The starting design is a 68-residue minibinder that lays its first β-strand alongside a strand of its target, a HAD hydrolase family protein from Eubacteriales.

Target sequence: MSAKALFLDLDGTLLNDQKEITPGNRAAIEAALAAGHQVVITTGRPLVSAREQARRLGIPIENTVAAGDAANDLSMLRAAGVGVAMCNGTDEAKAAADAVTCRDNNHDGIAEIIEKYLVHR

Starting binder sequence: MPFYVLFTPNDEGDFQYRYKDGEFSLFAESDNPEYSADFRFEDKKLYVWVHHDGETTEYVIDFTAVLQ

The predicted pose of the binder on its target:
């Protein structure tokens, strides 16, 4: 299995509405790391920097997965090998992404992404 | 839980950090030479001082939720 990189924002994506990581999301992240994948937390306005980060990690862009919920995530969602919008996200984010989660940021949406694209269980 | 951070304070500069074993380290500086930064990790917060055009802007990224 080739190593992948998961790019994810905090608010509305990794963090629930109480600013916490759900136990299911935390367990999924630990499983992805144990499987040899990388996790990149994005903050601010990520332009095309995700491609450069992937290159510096030695991970082909086609092996990247991005998760986001809002307009600040659009460039990342478009640039990644797979862009996934959170179902709680904006219509703009969903339109930019390749897929939309069934679970939101309060209900293990990141775990859903990890299980589908990184660690298949 | 190790991870990388891609910090993009604006459209012109970005900075990449590595978190591992309780510490942050610089992974990569911005390719734009007009931007530089210093950082400090304290109390689960990453402080970044971005230097541009003779000015310094402080950013604080709170990792409390991530690091518990």
């Amino acid at each position: 299995m080739s190593a992948k990189a998961l790019f994810l924002d905090l608010d509305g994506t990794l963090l629930n509405d109480q600013k916490e990581i759900t136990p299911g999301n935390r367990a999924a992240i630990e499983a992805a790391l144990a499987a040899g994948h990388q996790v990149v937390i994005t903050t601010g306005r990520p332009l095309v920097s995700a491609r450069e980060q992937a290159r510096r990690l030695g991970i082909p862009i086609e092996n990247t997965v991005a998760a986001g919920d809002a307009a600040n995530d659009l460039s990342m969602l478009r640039a990644a090998g797979v862009g996934v919008a959170m179902c709680n996200g904006t219509d703009e984010a969903k339109a930019a992404a390749d897929a939309v989660t069934c679970r939101d940021n309060n209900h293990d949406g990141i775990a859903e992404i990890i299980e589908k694209y990184l660690v298949h269980r | 839980m190790p991870f990388y951070v891609l910090f993009t304070p604006n459209d012109e500069g970005d900075f990449q950090y590595r978190y591992k074993d309780g510490e942050f380290s610089l992974f990569a500086e911005s390719d734009n030479p007009e931007y530089s930064a210093d950082f400090r990790f304290e109390d689960k917060k990453l402080y970044v001082w971005v230097h541009h055009d003779g000015e310094t802007t402080e950013y604080v990224i709170d990792f409390t939720a991530v690091l518990q």

Binder residues Tyr4, Leu6 and Thr8 form backbone hydrogen bonds along the target's Val39, Ile41, Thr43 and Arg45. On one side of this pairing, the binder's second and third strands meet the target helix bearing Gln53, Arg56 and Leu57. On the other, binder Phe3 and the C-terminal tail cover target Ile41, and the tail also reaches Arg26.

All structures and binding outcomes described here are computed, not measured. Each mutant is compared with the reference, meaning the best design so far.

## F63Y/Q68L

Both changes lie in the binder's tail, where Phe63 rests on target Ile41 and Gln68 grazes Arg26. The model suggests that F63Y/Q68L lowers affinity. Tyr63 hydrogen-bonds to target Thr43 instead, while Leu68 still only grazes Arg26. The polar bond may be a poor exchange for nonpolar contact, although either change could be responsible.

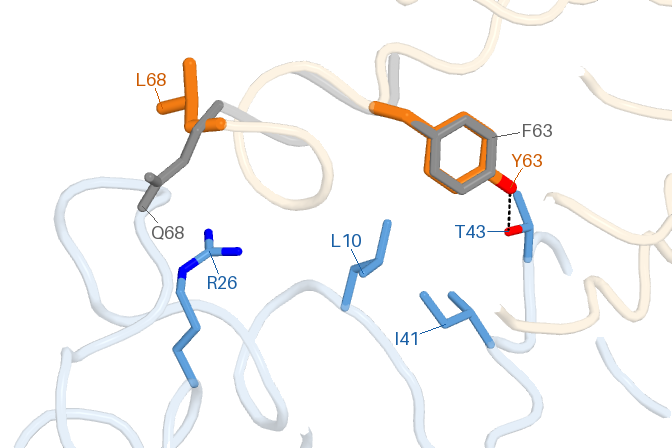
F63Y/Q68L near target Arg26, Ile41 and Thr43, with old side chains in gray, new ones in orange and target residues in blue. Only one of the repeated predictions is pictured each time, with dashes for its possible hydrogen bonds; a bond that most other predictions lack is treated as absent in the text.

## T8Y/Q16L

Binder Thr8 pairs with the backbone of target Thr43 and Arg45, while Gln16, on the second strand, lies against target Gln53. The binder carrying T8Y/Q16L is predicted to underperform the reference. Tyr8 touches target Arg45 and Val48 but loses the backbone bond to Arg45, and Leu16 reaches Arg56 and Leu57. A bulky ring may disturb the end of the paired strand.

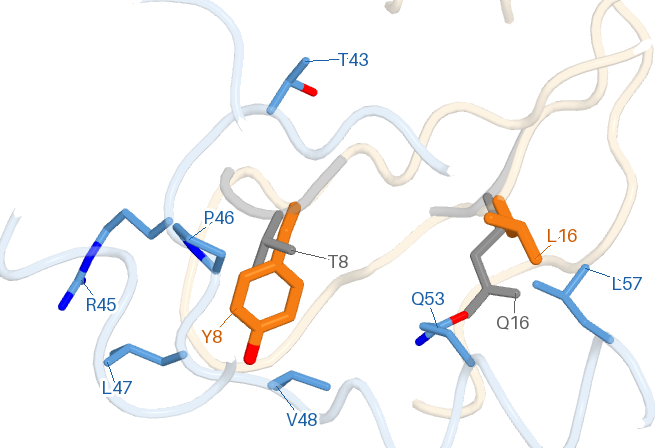
T8Y/Q16L with target Arg45, Val48, Gln53 and Leu57.

## Q16L/F63L

Here the binder's Gln16, which touches target Gln53, changes together with Phe63, which touches target Ile41. Q16L/F63L seems to enhance predicted affinity, and this mutant becomes the reference. Leu16 meets target Leu57, Leu63 makes no lasting contact, and binder Leu6 gains contacts with target Thr43 and Gln53. Leucine plausibly suits the nonpolar part of the helix, but neither change is tested alone.

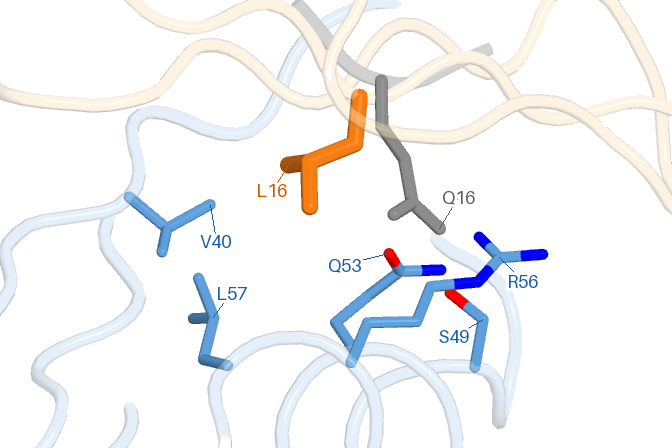
Q16L with target Gln53, Arg56 and Leu57.

## E42K

Binder Glu42, on the fourth strand, has no persistent contact with the target. E42K is instructive because reversing the charge does not move predicted binding. Lys42 also stays clear of the target, which probably explains the tolerance.

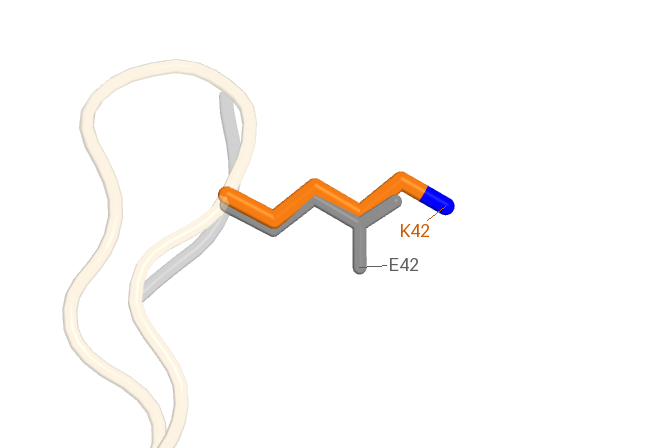
E42K, with no target residue close enough to draw.

## D11E

Asp11 sits in a binder loop against target Leu47. With D11E, the modelled complex seems just as tightly bound. Glu11 keeps the contact, and a longer acidic side chain apparently offers leucine nothing more.

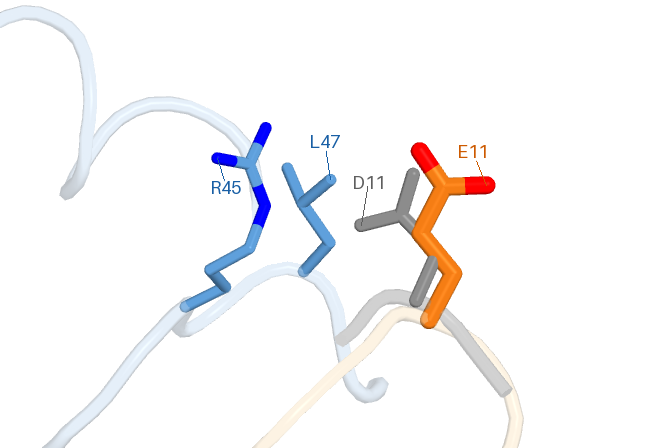
D11E with target Arg45 and Leu47.

## D11W

The same Asp11, beside target Leu47, now becomes a large aromatic residue. On the model's evidence, D11W is neutral for binding. Trp11 leans on target Pro46 instead, so one peripheral contact may simply replace another.

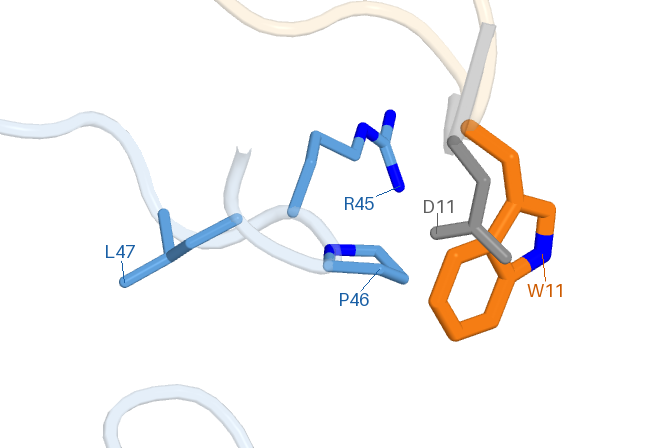
D11W with target Arg45, Pro46 and Leu47.

## F3L/L6T

On the binder's first strand, Phe3 covers target Ile41, and Leu6 lies against target Thr42 and Gln53. The model suggests that F3L/L6T leaves affinity far lower. Leu3 only brushes Val39 and Ile41. Thr6 keeps its backbone pairing and hydrogen-bonds to Gln53, but binder Thr8 loses its bonds to the target backbone. Shrinking both side chains probably removes valuable nonpolar surface.

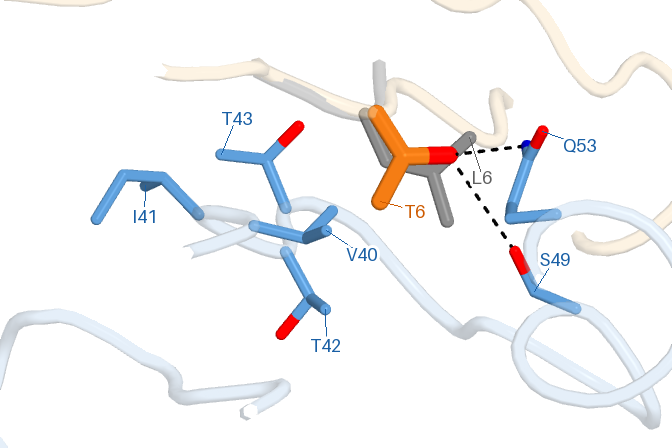
L6T with target Val40, Thr42 and Gln53.

## V5N

Binder Val5, in the middle of the paired strand, only skims target Ile41 and Thr43. The V5N mutant is predicted to fall far short of the reference. Asn5 makes no lasting contact, and the binder's Met1 and Phe7 lose their contacts with target Leu33, Ala34 and Thr43. Valine favors β-structure much more than asparagine does, so it may matter chiefly by holding the strand in shape.

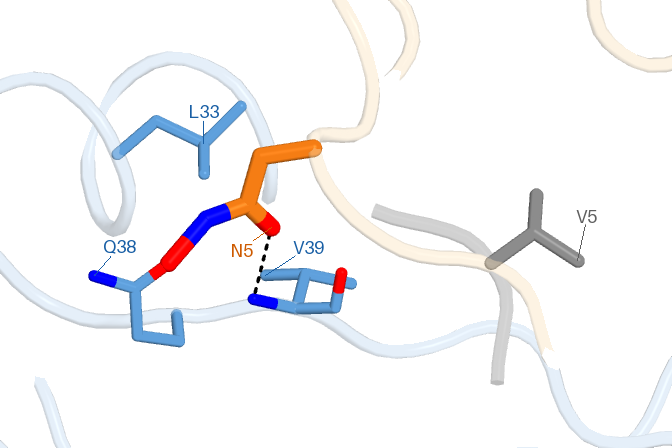
V5N, with the old binder laid onto the new pose, near target Leu33, Gln38 and Val39.

## G13V

Gly13 lies in the loop between the binder's first two strands and does not engage the target. G13V seems to enhance computed affinity, and it is carried into the reference. Val13 makes no lasting contact either, and binder Thr8 loses hydrogen bonds to the target backbone, although later models of this design show them again. The contacts do not explain the gain; valine may stiffen the loop.

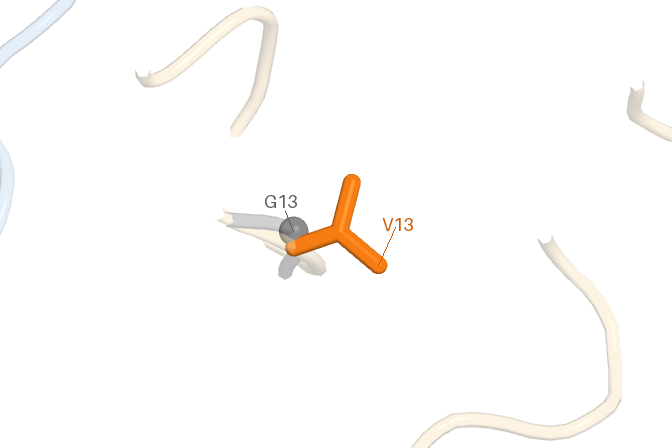
G13V, with no target residue close enough to draw.

## F7D/L16E

Binder Phe7 lightly touches target Thr43, and Leu16 now rests against target Arg56. F7D/L16E merits attention because it severely impairs predicted binding. The model cannot place this mutant reliably, so its contacts are unknown. Charging two hydrophobic strand positions may destabilize the binder's sheet or its interface, despite the nearby arginine.

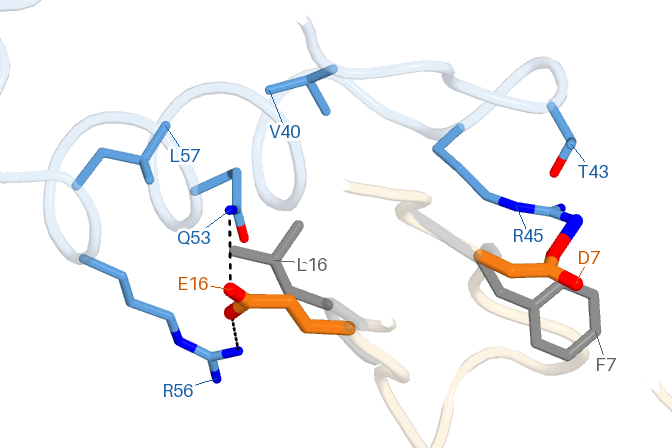
F7D/L16E with target Thr43, Arg56 and Leu57.

## L6R/E29R

Binder Leu6 contacts target Thr42 and Gln53, while Glu29, on the third strand, hydrogen-bonds through its backbone to target Arg56. With L6R/E29R, the modelled complex seems more loosely bound. Both arginines retain the old contacts, which therefore do not explain the loss. Added positive charge near target Arg56 is a possible cause.

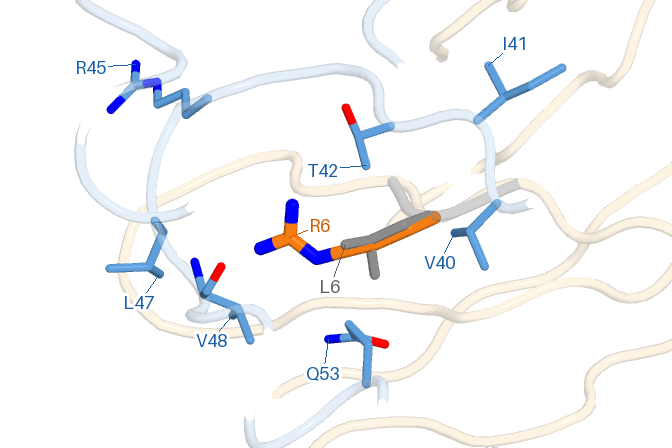
L6R with target Thr42, Arg45 and Gln53.

## Y17F

Tyr17, on the binder's second strand, makes no sustained contact with the target. As the model sees it, Y17F is of no consequence for binding. Phe17 likewise stays off the interface, so the hydroxyl appears dispensable.

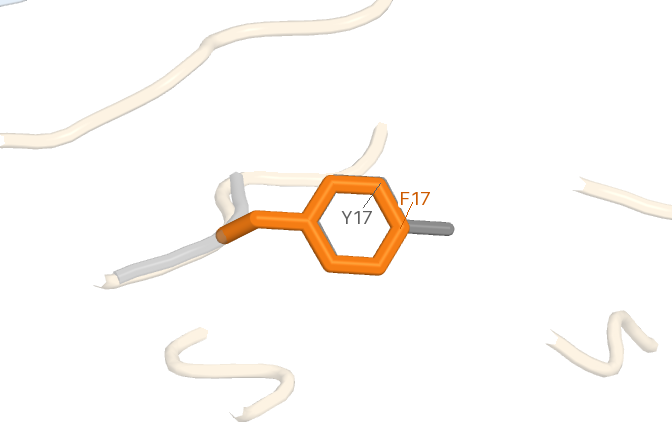
Y17F, with no target residue close enough to draw.

## L6I

Binder Leu6, against target Thr42 and Gln53, is exchanged for its isomer. The model suggests that L6I leaves affinity about where it was. Ile6 preserves these contacts and the backbone pairing, and adds target Val40. Similar size and hydrophobicity probably make the two interchangeable, and the reference keeps leucine.

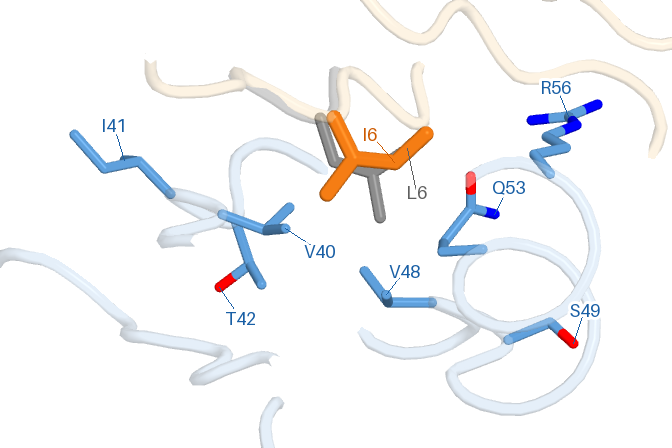
L6I with target Val40, Thr42 and Gln53.

## F3Q/D14N

Binder Phe3 covers target Ile41, while the loop residue Asp14 hydrogen-bonds to target Gln53 and forms a salt bridge with Arg56. The binder carrying F3Q/D14N is predicted to underperform the reference by a wide margin. Gln3 shifts to target Leu33, Gln38 and the Val39 backbone, and binder Val66 also leaves Ile41. Asn14 hydrogen-bonds to both former partners but has no charge. The altered cover over Ile41, the lost salt bridge, or both may account for the drop.

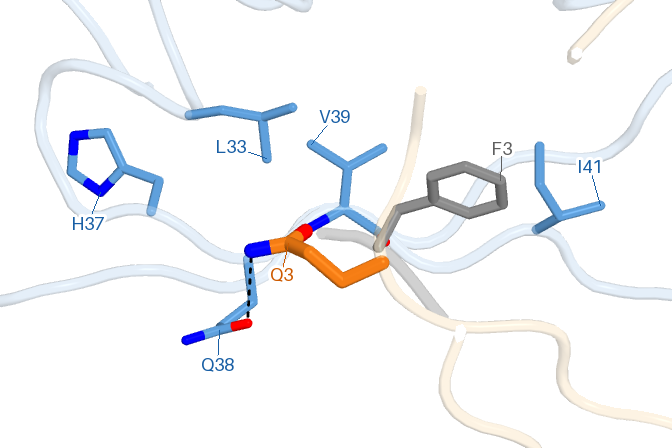
F3Q with target Leu33, Gln38, Val39 and Ile41.

## F3M/F27L

Binder Phe3, on target Ile41, changes together with Phe27, a third-strand residue that grazes target Arg56 and Leu57. F3M/F27L seems to diminish predicted affinity. The new side chains keep these contacts, but binder Val66 again loses Ile41. The rigid rings may support the surrounding packing better than their replacements do.

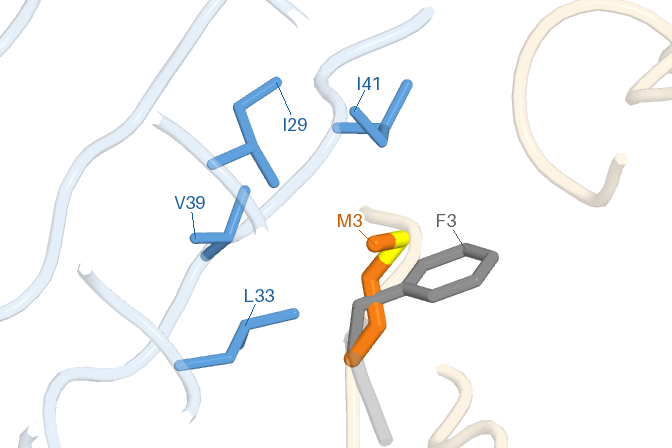
F3M with target Leu33, Val39 and Ile41.

## T8Y/S30Q

Binder Thr8 pairs with target Thr43 and Arg45, and the loop residue Ser30 skims target Arg56. T8Y/S30Q repays study because it greatly impairs predicted binding. Tyr8 keeps the backbone bonds and spreads across the target from Arg45 to Val48, while Gln30 still only skims Arg56. The contacts do not explain the loss. Both mutants containing T8Y fare worse, which casts suspicion on tyrosine without isolating it.

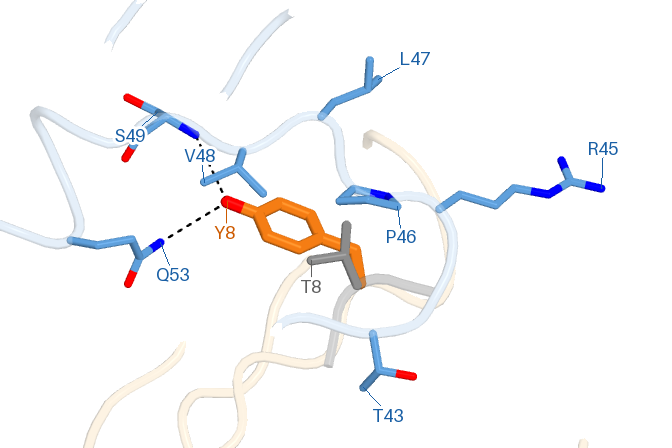
T8Y with target Arg45, Pro46, Leu47 and Val48.

## D11T

Binder Asp11, against target Leu47, becomes a small uncharged residue. With D11T, the complex seems just as tightly bound in the model. Thr11 keeps the contact, suggesting that this position needs no negative charge.

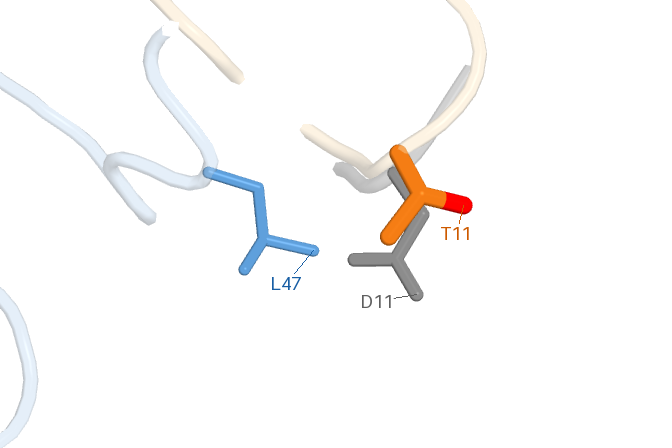
D11T with target Leu47.

## What the target favors

The best design carries G13V, Q16L and F63L. It is predicted to bind far better than the starting design, and its interface is modelled with confidence.

Final binder sequence: MPFYVLFTPNDEVDFLYRYKDGEFSLFAESDNPEYSADFRFEDKKLYVWVHHDGETTEYVIDLTAVLQ

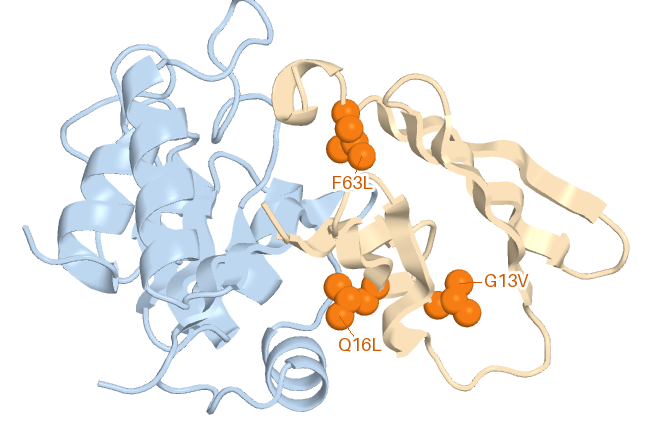
The final complex, with the target in pale blue, the binder in pale orange and side chains that differ from the start as orange spheres.

The predictions favor an intact strand pairing, with binder Tyr4, Leu6 and Thr8 bonded to the target backbone from Val39 to Arg45. Along this strand they favor phenylalanine at position 3 over target Ile41, a strand-forming valine at 5, and leucine or isoleucine at 6. Facing the target helix, the best design has a nonpolar Leu16 and an acidic Asp14 beside Arg56, while its tail holds target Arg26 and Ile41. Valine is preferred to glycine at binder position 13, whereas positions 11, 17 and 42 tolerate the changes tried.

The predictions argue against replacing the first strand's hydrophobic residues with polar or charged ones, placing tyrosine at position 8, or adding positive charge near target Arg56. Apart from V5N, these warnings rest on paired changes, so the share of each residue remains uncertain.